The target is a bacterial transcriptional regulator of the ArsR family.

Target sequence: MEGTVRLFKALGDTTRLRLLSLLLQGEQCVCDLMFALQLPQSTVSRHLAYLKNSGWVKDCRRGVWSYYRIVGSSRPAHSQLLEILKTHLSGMEEIQEDLERLNQRLQIRKSDRCG

Starting minibinder sequence: QSMPEQILGAAKNLRNEFRGFRREFRVVEGDDREDYIEAYVEDATEIAEYLLRLVDEEPIETPEFREARAVLEDLLAQLQ

The two are predicted to dock like this:
């Protein structure tokens, strides 16, 4: 009901769809997401907060670093929407560019630490 | 970088992030404005409280911990 509406509203934004596409690759830290999206920290952080509040992602602390991941859910709306995202976003040119930058960033990192 | 330096850096980074958020929301309009503000404030508060716990759990006081605490406490006051 209300939770379902919040779930759908979270998908009505280009930046949040890009974030979800990156997080479909696995758990990511904020600095890697910033690099992949080429967006300021304040922008990335507020959209992640929105996704967290809507039930799409959750965060984890490792030392001083915050990591985000997509939450699993057995609710039909959540699982069906996640499948749509997996199927239809990966072919978009902007998403592919984001993913390439993420992969480049992760290949050159020398430690688990964000930064 | 030592743990005190990392925590101070994280505290300052959160403060800078909040300042950026405030600038962005001076000009944001629309039905979702309140939702964005609420979500950000909740998340930023959680992060600030977590970092403050890291500082308070350390038995040794350092200049970096003192500064981090001041930054985080001021930030938490602004987030209310």
């Amino acid at each position: 009901m209300e939770g379902t509406v919040r779930l759908f509203k979270a998908l009505g934004d280009t930046t949040r769809l890009r974030l979800l596409s990156l997080l479909l690759q696995g758990e990511q830290c904020v600095c890697d997401l910033m690099f992949a999206l080429q967006l300021p920290q304040s922008t990335v952080s507020r959209h992640l907060a929105y996704l967290k509040n809507s039930g799409w992602v959750k965060d984890c602390r490792r030392g001083v670093w915050s990591y985000y991941r997509i939450v699993g859910s057995s609710r039909p709306a959540h699982s069906q929407l996640l499948e749509i995202l997996k199927t239809h976003l990966s072919g978009m040119e902007e998403i592919q560019e984001d993913l390439e930058r993420l992969n480049q960033r992760l290949q050159i990192r020398k430690s688990d630490r964000c930064g | 970088q030592s743990m005190p330096e990392q925590i101070l850096g994280a505290a300052k980074n959160l403060r800078n992030e909040f300042r950026g958020f405030r600038r962005e929301f001076r000009v944001v309009e629309g039905d979702d404005r309140e939702d964005y503000i609420e979500a950000y404030v909740e998340d930023a508060t959680e992060i600030a409280e977590y970092l403050l716990r890291l500082v308070d759990e350390e038995p040794i006081e350092t200049p970096e911990f003192r500064e981090a605490r001041a930054v985080l406490e001021d930030l938490l006051a602004q987030l209310q």

All structures and binding effects described here come from computation, not from experiment.

The first trial puts glutamate in place of Asp31 and serine in place of Thr62, binder loop residues with no lasting target contact. Predicted binding comes out about equal to that of the starting design, which remains the baseline. Neither new side chain engages the target, which probably explains the tie.

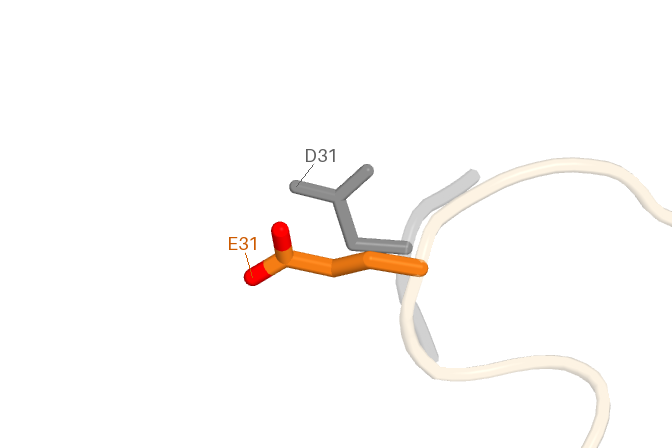
Glutamate in place of Asp31, with the old side chain gray and the new one orange; target residues, blue in close-ups, are too distant to appear. The close-ups each come from a single predicted structure, whose polar contacts are dashed; the text counts only contacts that most of the models share.

Next come alanine in place of Phe25, which rests against the target's Arg46 from helix 1, and phenylalanine in place of Leu54, which grazes the target's Gly63 from helix 2. Modelled binding deteriorates versus the baseline. The variant cannot be placed reliably, and either lost packing or added bulk could be responsible.

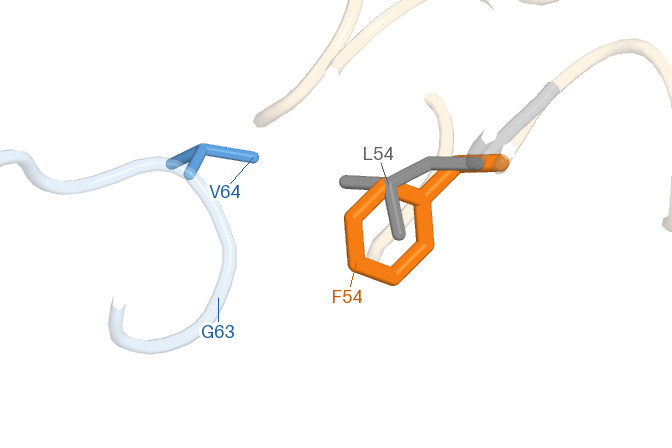
Phenylalanine in place of Leu54, overlaid on the baseline pose near target Gly63 and Val64.

The third trial tests glycine in place of Asn13, a helix 1 residue that hydrogen-bonds to the target's Gln41. This variant shows poorer predicted binding. Its pose is uncertain, but glycine has no side chain to make that bond and may also loosen the helix.

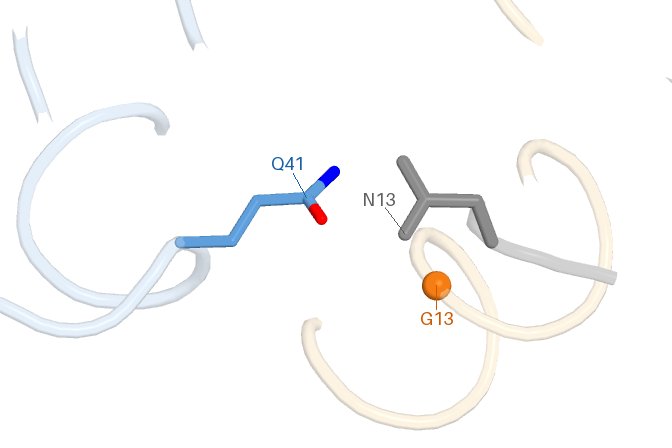
Glycine in place of Asn13, beside target Gln41.

Helix 1 then receives lysine in place of Ala10, which packs against target Val64, and histidine in place of Glu24, which hydrogen-bonds to target Ser42 and forms a salt bridge with Arg46. According to the model, the pair decreases binding. No dependable pose emerges; crowding at position 10 and the loss of negative charge at 24 are both plausible causes.

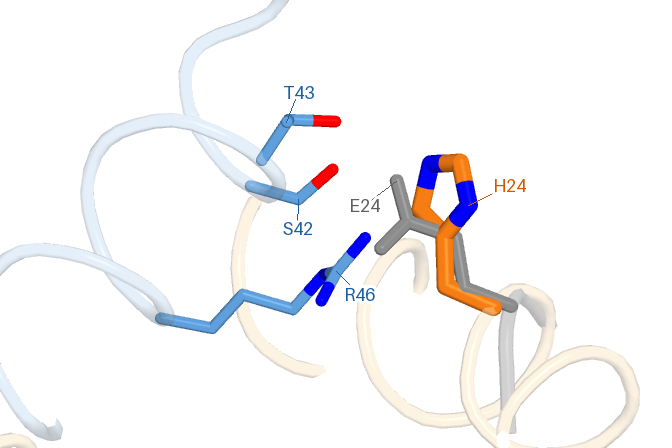
Histidine in place of Glu24, overlaid on the baseline pose with target Ser42, Thr43 and Arg46.

In the binder's connecting loop, alanine goes in place of Asp32, a salt-bridge partner of the target's Lys9. Grafting this mutation onto the baseline loosens its predicted grip. The new contacts are unclear, but the result suggests that an acid suits this basic patch.

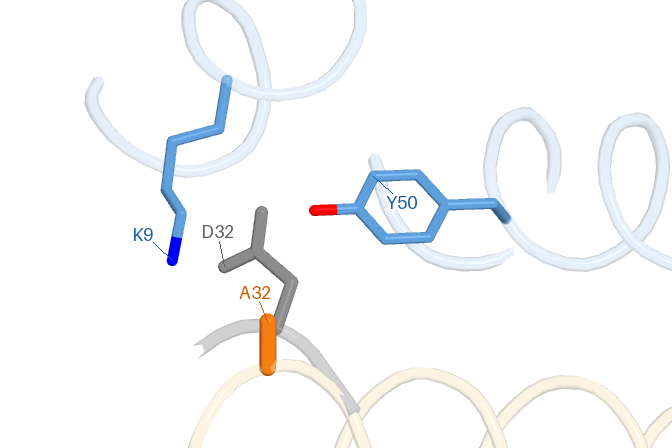
Alanine in place of Asp32, overlaid on the baseline pose with target Lys9 and Tyr50.

The sixth trial puts glutamate in place of Asp43 in helix 2. On the target, the aspartate touches Ala49, pairs with Lys52, hydrogen-bonds to Tyr68 and lies near the similarly charged Asp59. In the computation, the mutation appears to boost binding, and it joins the baseline. Glu43 keeps those contacts and adds a salt bridge to target Arg61, so its longer reach may help in this particular setting.

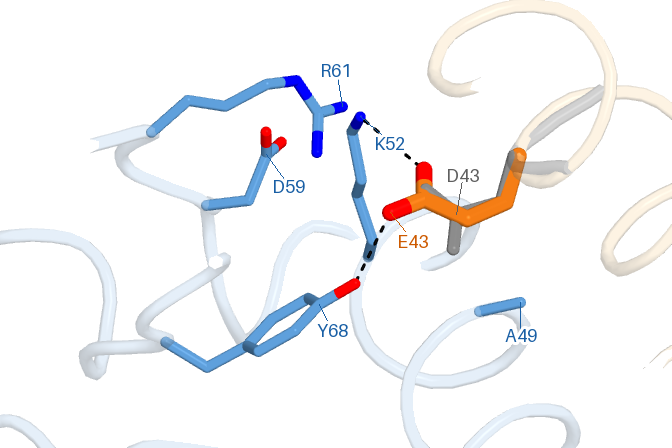
Glutamate in place of Asp43, among target Ala49, Lys52, Asp59, Arg61 and Tyr68.

The next trial combines leucine in place of Phe21, which leans on target Arg46 from helix 1, with aspartate in place of Glu46, which pairs with target Lys52 from helix 2, close to Asp59. Predicted binding comes out far weaker than for the baseline. With no trustworthy pose, the loss of the ring cannot be separated from the shortening of the acid.

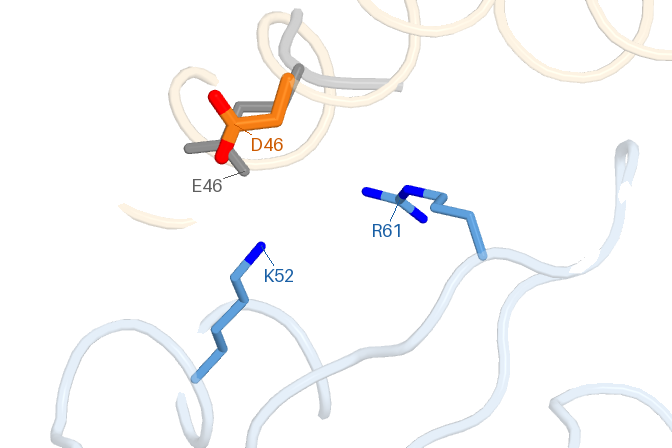
Aspartate in place of Glu46, near target Lys52 and Arg61.

Alanine in place of Leu51 trims a helix 2 side chain that sits against the target's Val64. Computed binding deteriorates sharply. The model settles on no clear arrangement, but leucine's nonpolar bulk may support the binder's own helix packing as well as touching the target.

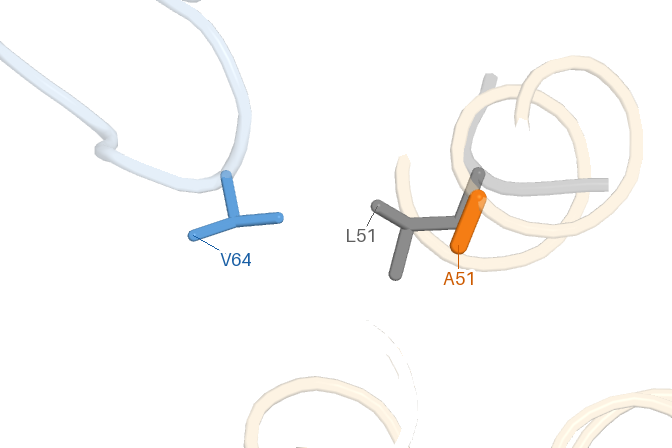
Alanine in place of Leu51, beside target Val64.

The ninth trial tests glutamate in place of Phe21, the binder ring lying against target Arg46. The variant shows much poorer predicted binding and has no reliable pose. Although an acid might seem a natural partner for arginine, this position probably benefits more from a broad, flat packing surface.

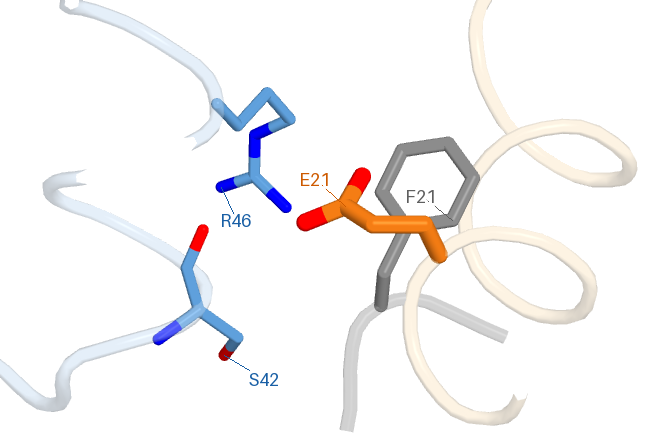
Glutamate in place of Phe21, near target Ser42 and Arg46.

Aspartate now goes in place of Glu17 in helix 1, which hydrogen-bonds to the target's Gln41 and Ser45 and presses against both and Ser42. According to the model, this greatly increases binding, and it is carried forward. Asp17 still touches Gln41 and bonds to Ser45, while the binder's Ala10 and Glu43 gain packing against target Trp65 and Tyr68, respectively. The shorter side chain may let the surfaces settle together more closely.

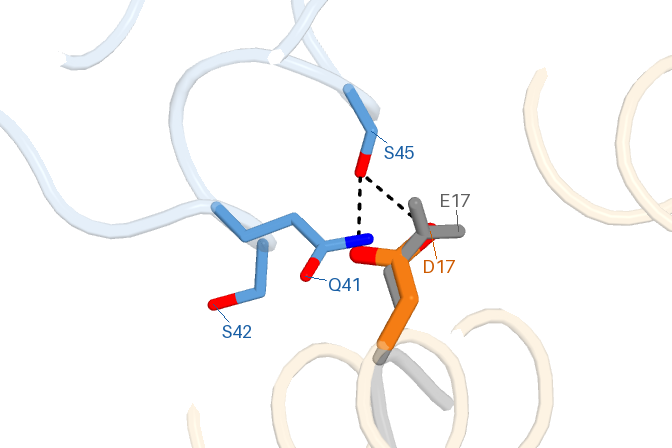
Aspartate in place of Glu17, with target Gln41, Ser42 and Ser45.

Helix 2 next takes glutamine in place of Tyr36 and arginine in place of Ile47. The tyrosine hydrogen-bonds to target Arg16 and lies against His47 and Tyr50; the isoleucine only brushes target Arg61, Ser66 and Tyr68. Grafting both onto the baseline improves its predicted grip, and both are kept.

Gln36 hydrogen-bonds to target Arg46 and still touches target Tyr50, whereas Arg47 makes only glancing contact. The binder's Asp32 switches from target Lys9 to Arg16, its Asp17 gains a bond to Gln41, and its Glu24 meets Thr43, though Glu43 loses its packing against Tyr68. A better-fitting polar network may explain the gain, but neither mutation can be credited alone.

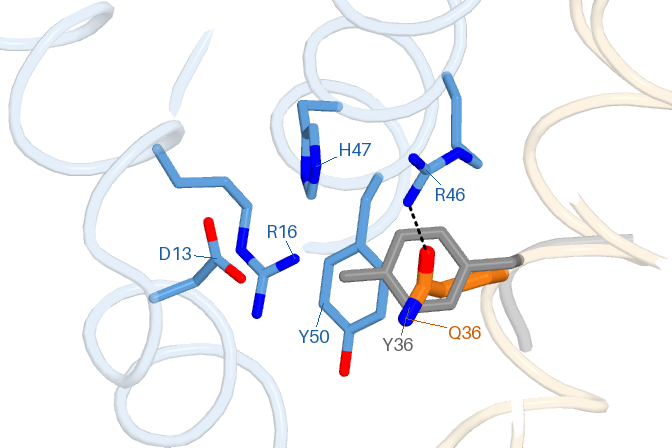
Glutamine in place of Tyr36, among target Asp13, Arg16, Arg46, His47 and Tyr50.

The twelfth trial puts valine in place of Gln6, which touches target Val64 from helix 1, and methionine in place of Glu43, which now engages target Ala49, Lys52 and Tyr68. The pair appears neutral in the computation and is not kept. Val6 retains the Val64 contact, while Met43 keeps only Ala49, and the binder's Glu42 loses its bond to target Asn53. Less repulsion from target Asp59 may offset the lost polar contacts.

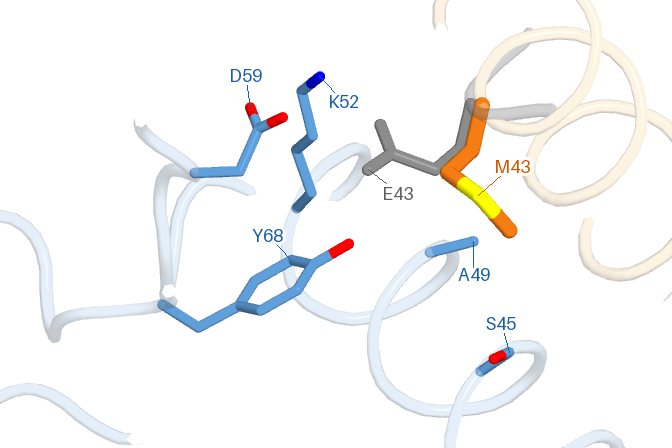
Methionine in place of Glu43, among target Ser45, Ala49, Lys52, Asp59 and Tyr68.

Helix 1 then gets leucine in place of Asn13, the hydrogen-bond partner of target Gln41, and histidine in place of Gly20, which skims target Ser42. Predicted binding comes out far weaker than for the baseline. Both new residues make only marginal contact, and Gln41 loses its bonds to binder positions 13 and 17, although Arg47 gains one to target Ser66. Disruption around Gln41 is a likely contributor, but the histidine may also matter.

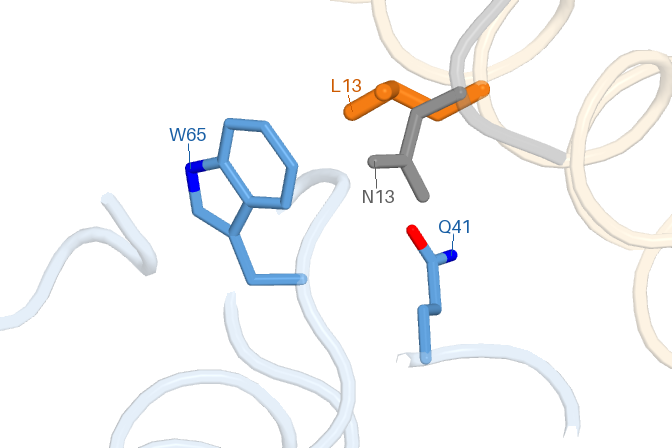
Leucine in place of Asn13, near target Gln41 and Trp65.

Next are isoleucine in place of Phe25, which rests on target Arg46, and aspartate in place of Glu43, restoring the starting residue beside target Ala49, Lys52 and Tyr68. Modelled binding improves, and this variant becomes the baseline. Ile25 hardly reaches Arg46, and Asp43 keeps Ala49 and Lys52 but lacks the Tyr68 bond. The binder's Leu51 also comes off target Val64. Its Glu46 no longer sits near target Asp59, which may ease repulsion, but the contacts do not otherwise explain the gain.

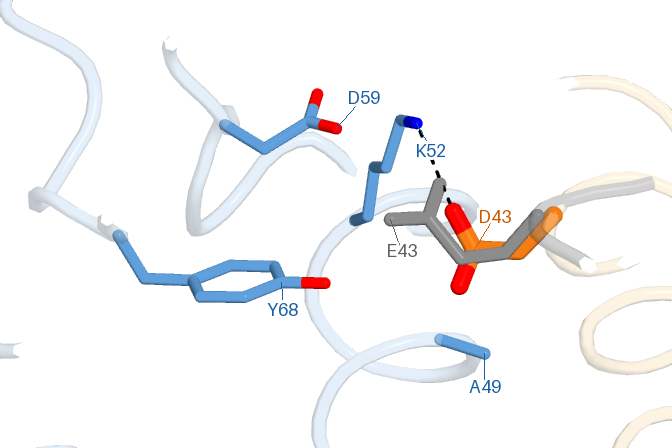
Aspartate in place of Glu43, with target Ala49, Lys52, Asp59 and Tyr68.

The fifteenth trial tests proline in place of Asp17, which hydrogen-bonds to target Gln41 and Ser45, and valine in place of Leu54, at the fringe of target Gly63 and Val64. The variant shows much poorer predicted binding. Neither new residue holds a target contact, and the binder's Glu24 loses its bond to the backbone of target Thr43. Proline removes the polar side chain and may distort helix 1, perhaps outweighing a new salt bridge from Arg47 to target Asp59.

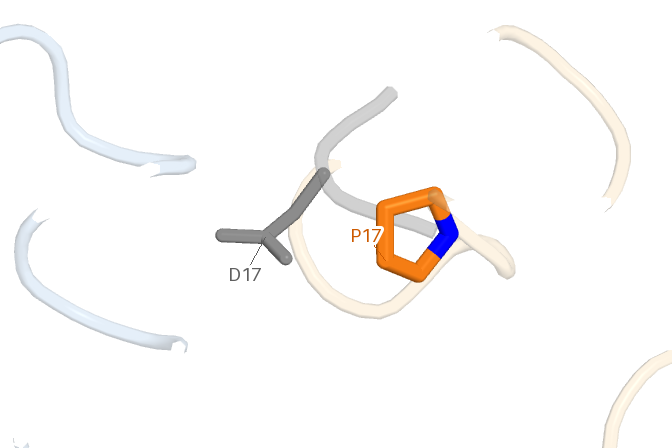
Proline in place of Asp17, with the baseline binder overlaid on the new pose and no target residue near enough to show.

Leucine then goes in place of both Ile7, which touches target Val64 from helix 1, and Glu46, which pairs with target Lys52. According to the model, binding is essentially unaffected, so the baseline stands. Leu7 preserves the nonpolar contact, while Leu46 gives up the salt bridge and just grazes target Arg61. That bridge seems dispensable here, possibly because Asp43 also pairs with Lys52.

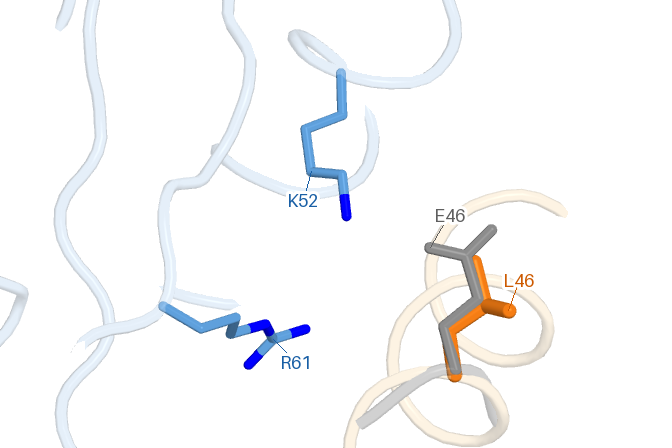
Leucine in place of Glu46, near target Lys52 and Arg61.

Histidine in place of Arg47 changes a binder residue in light contact with target Arg61, Ser66 and Tyr68. Grafting it onto the baseline leaves the predicted grip about the same, and it is not adopted. His47 packs against Arg61 and hydrogen-bonds to it, and the binder's Tyr50 settles against target Gly63. Added contacts evidently need not bring a net gain.

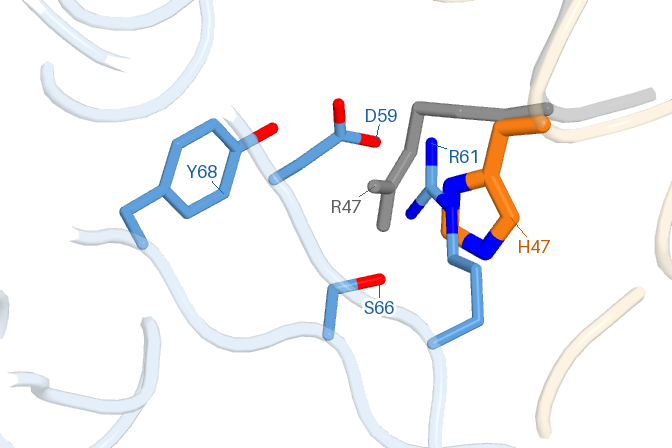
Histidine in place of Arg47, among target Asp59, Arg61, Ser66 and Tyr68.

The eighteenth trial puts phenylalanine in place of Ala39, which meets target Ala49 and Asn53 from helix 2. In the computation it appears neutral, and alanine stays. The ring keeps those contacts and reaches target Tyr50, suggesting that this site has room for bulk without needing it.

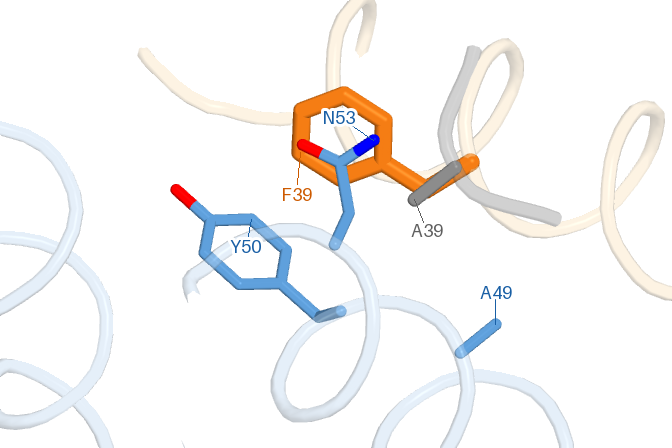
Phenylalanine in place of Ala39, with target Ala49, Tyr50 and Asn53.

The best design overall comes from the fourteenth trial and is predicted to bind far better than the start. It carries aspartate in place of Glu17, isoleucine in place of Phe25, glutamine in place of Tyr36 and arginine in place of Ile47, with position 43 back at aspartate.

Final sequence: QSMPEQILGAAKNLRNDFRGFRREIRVVEGDDREDQIEAYVEDATERAEYLLRLVDEEPIETPEFREARAVLEDLLAQLQ

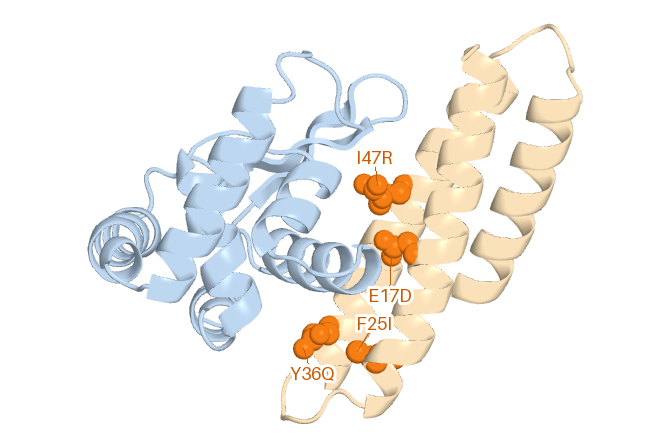
The whole final complex, with the target pale blue, the binder pale orange and side chains that differ from the start as orange spheres.

Against this target, the predictions favor a first helix with short polar side chains, Asn13 and Asp17, facing the target's Gln41 and Ser45. Around target Arg46, they favor the aromatic Phe21, the acidic Glu24 and a hydrogen-bonding Gln36, although the last two are tested only alongside other mutations. Binder acids at 32 and 35 meet target Arg16 and Lys9, while residues 6, 7 and 10 offer nonpolar surface to target Val64. Leu51 is worth keeping even without a firm final contact.

Binder positions 39 and 47 are more permissive, and the preferred acid at 43, opposite target Lys52, may depend on its neighbors. The predictions argue against glycine at 13, an acid at 21, and alanine at 32 or 51. On the less direct evidence of paired mutations, they also discourage leucine at 13 and proline at 17.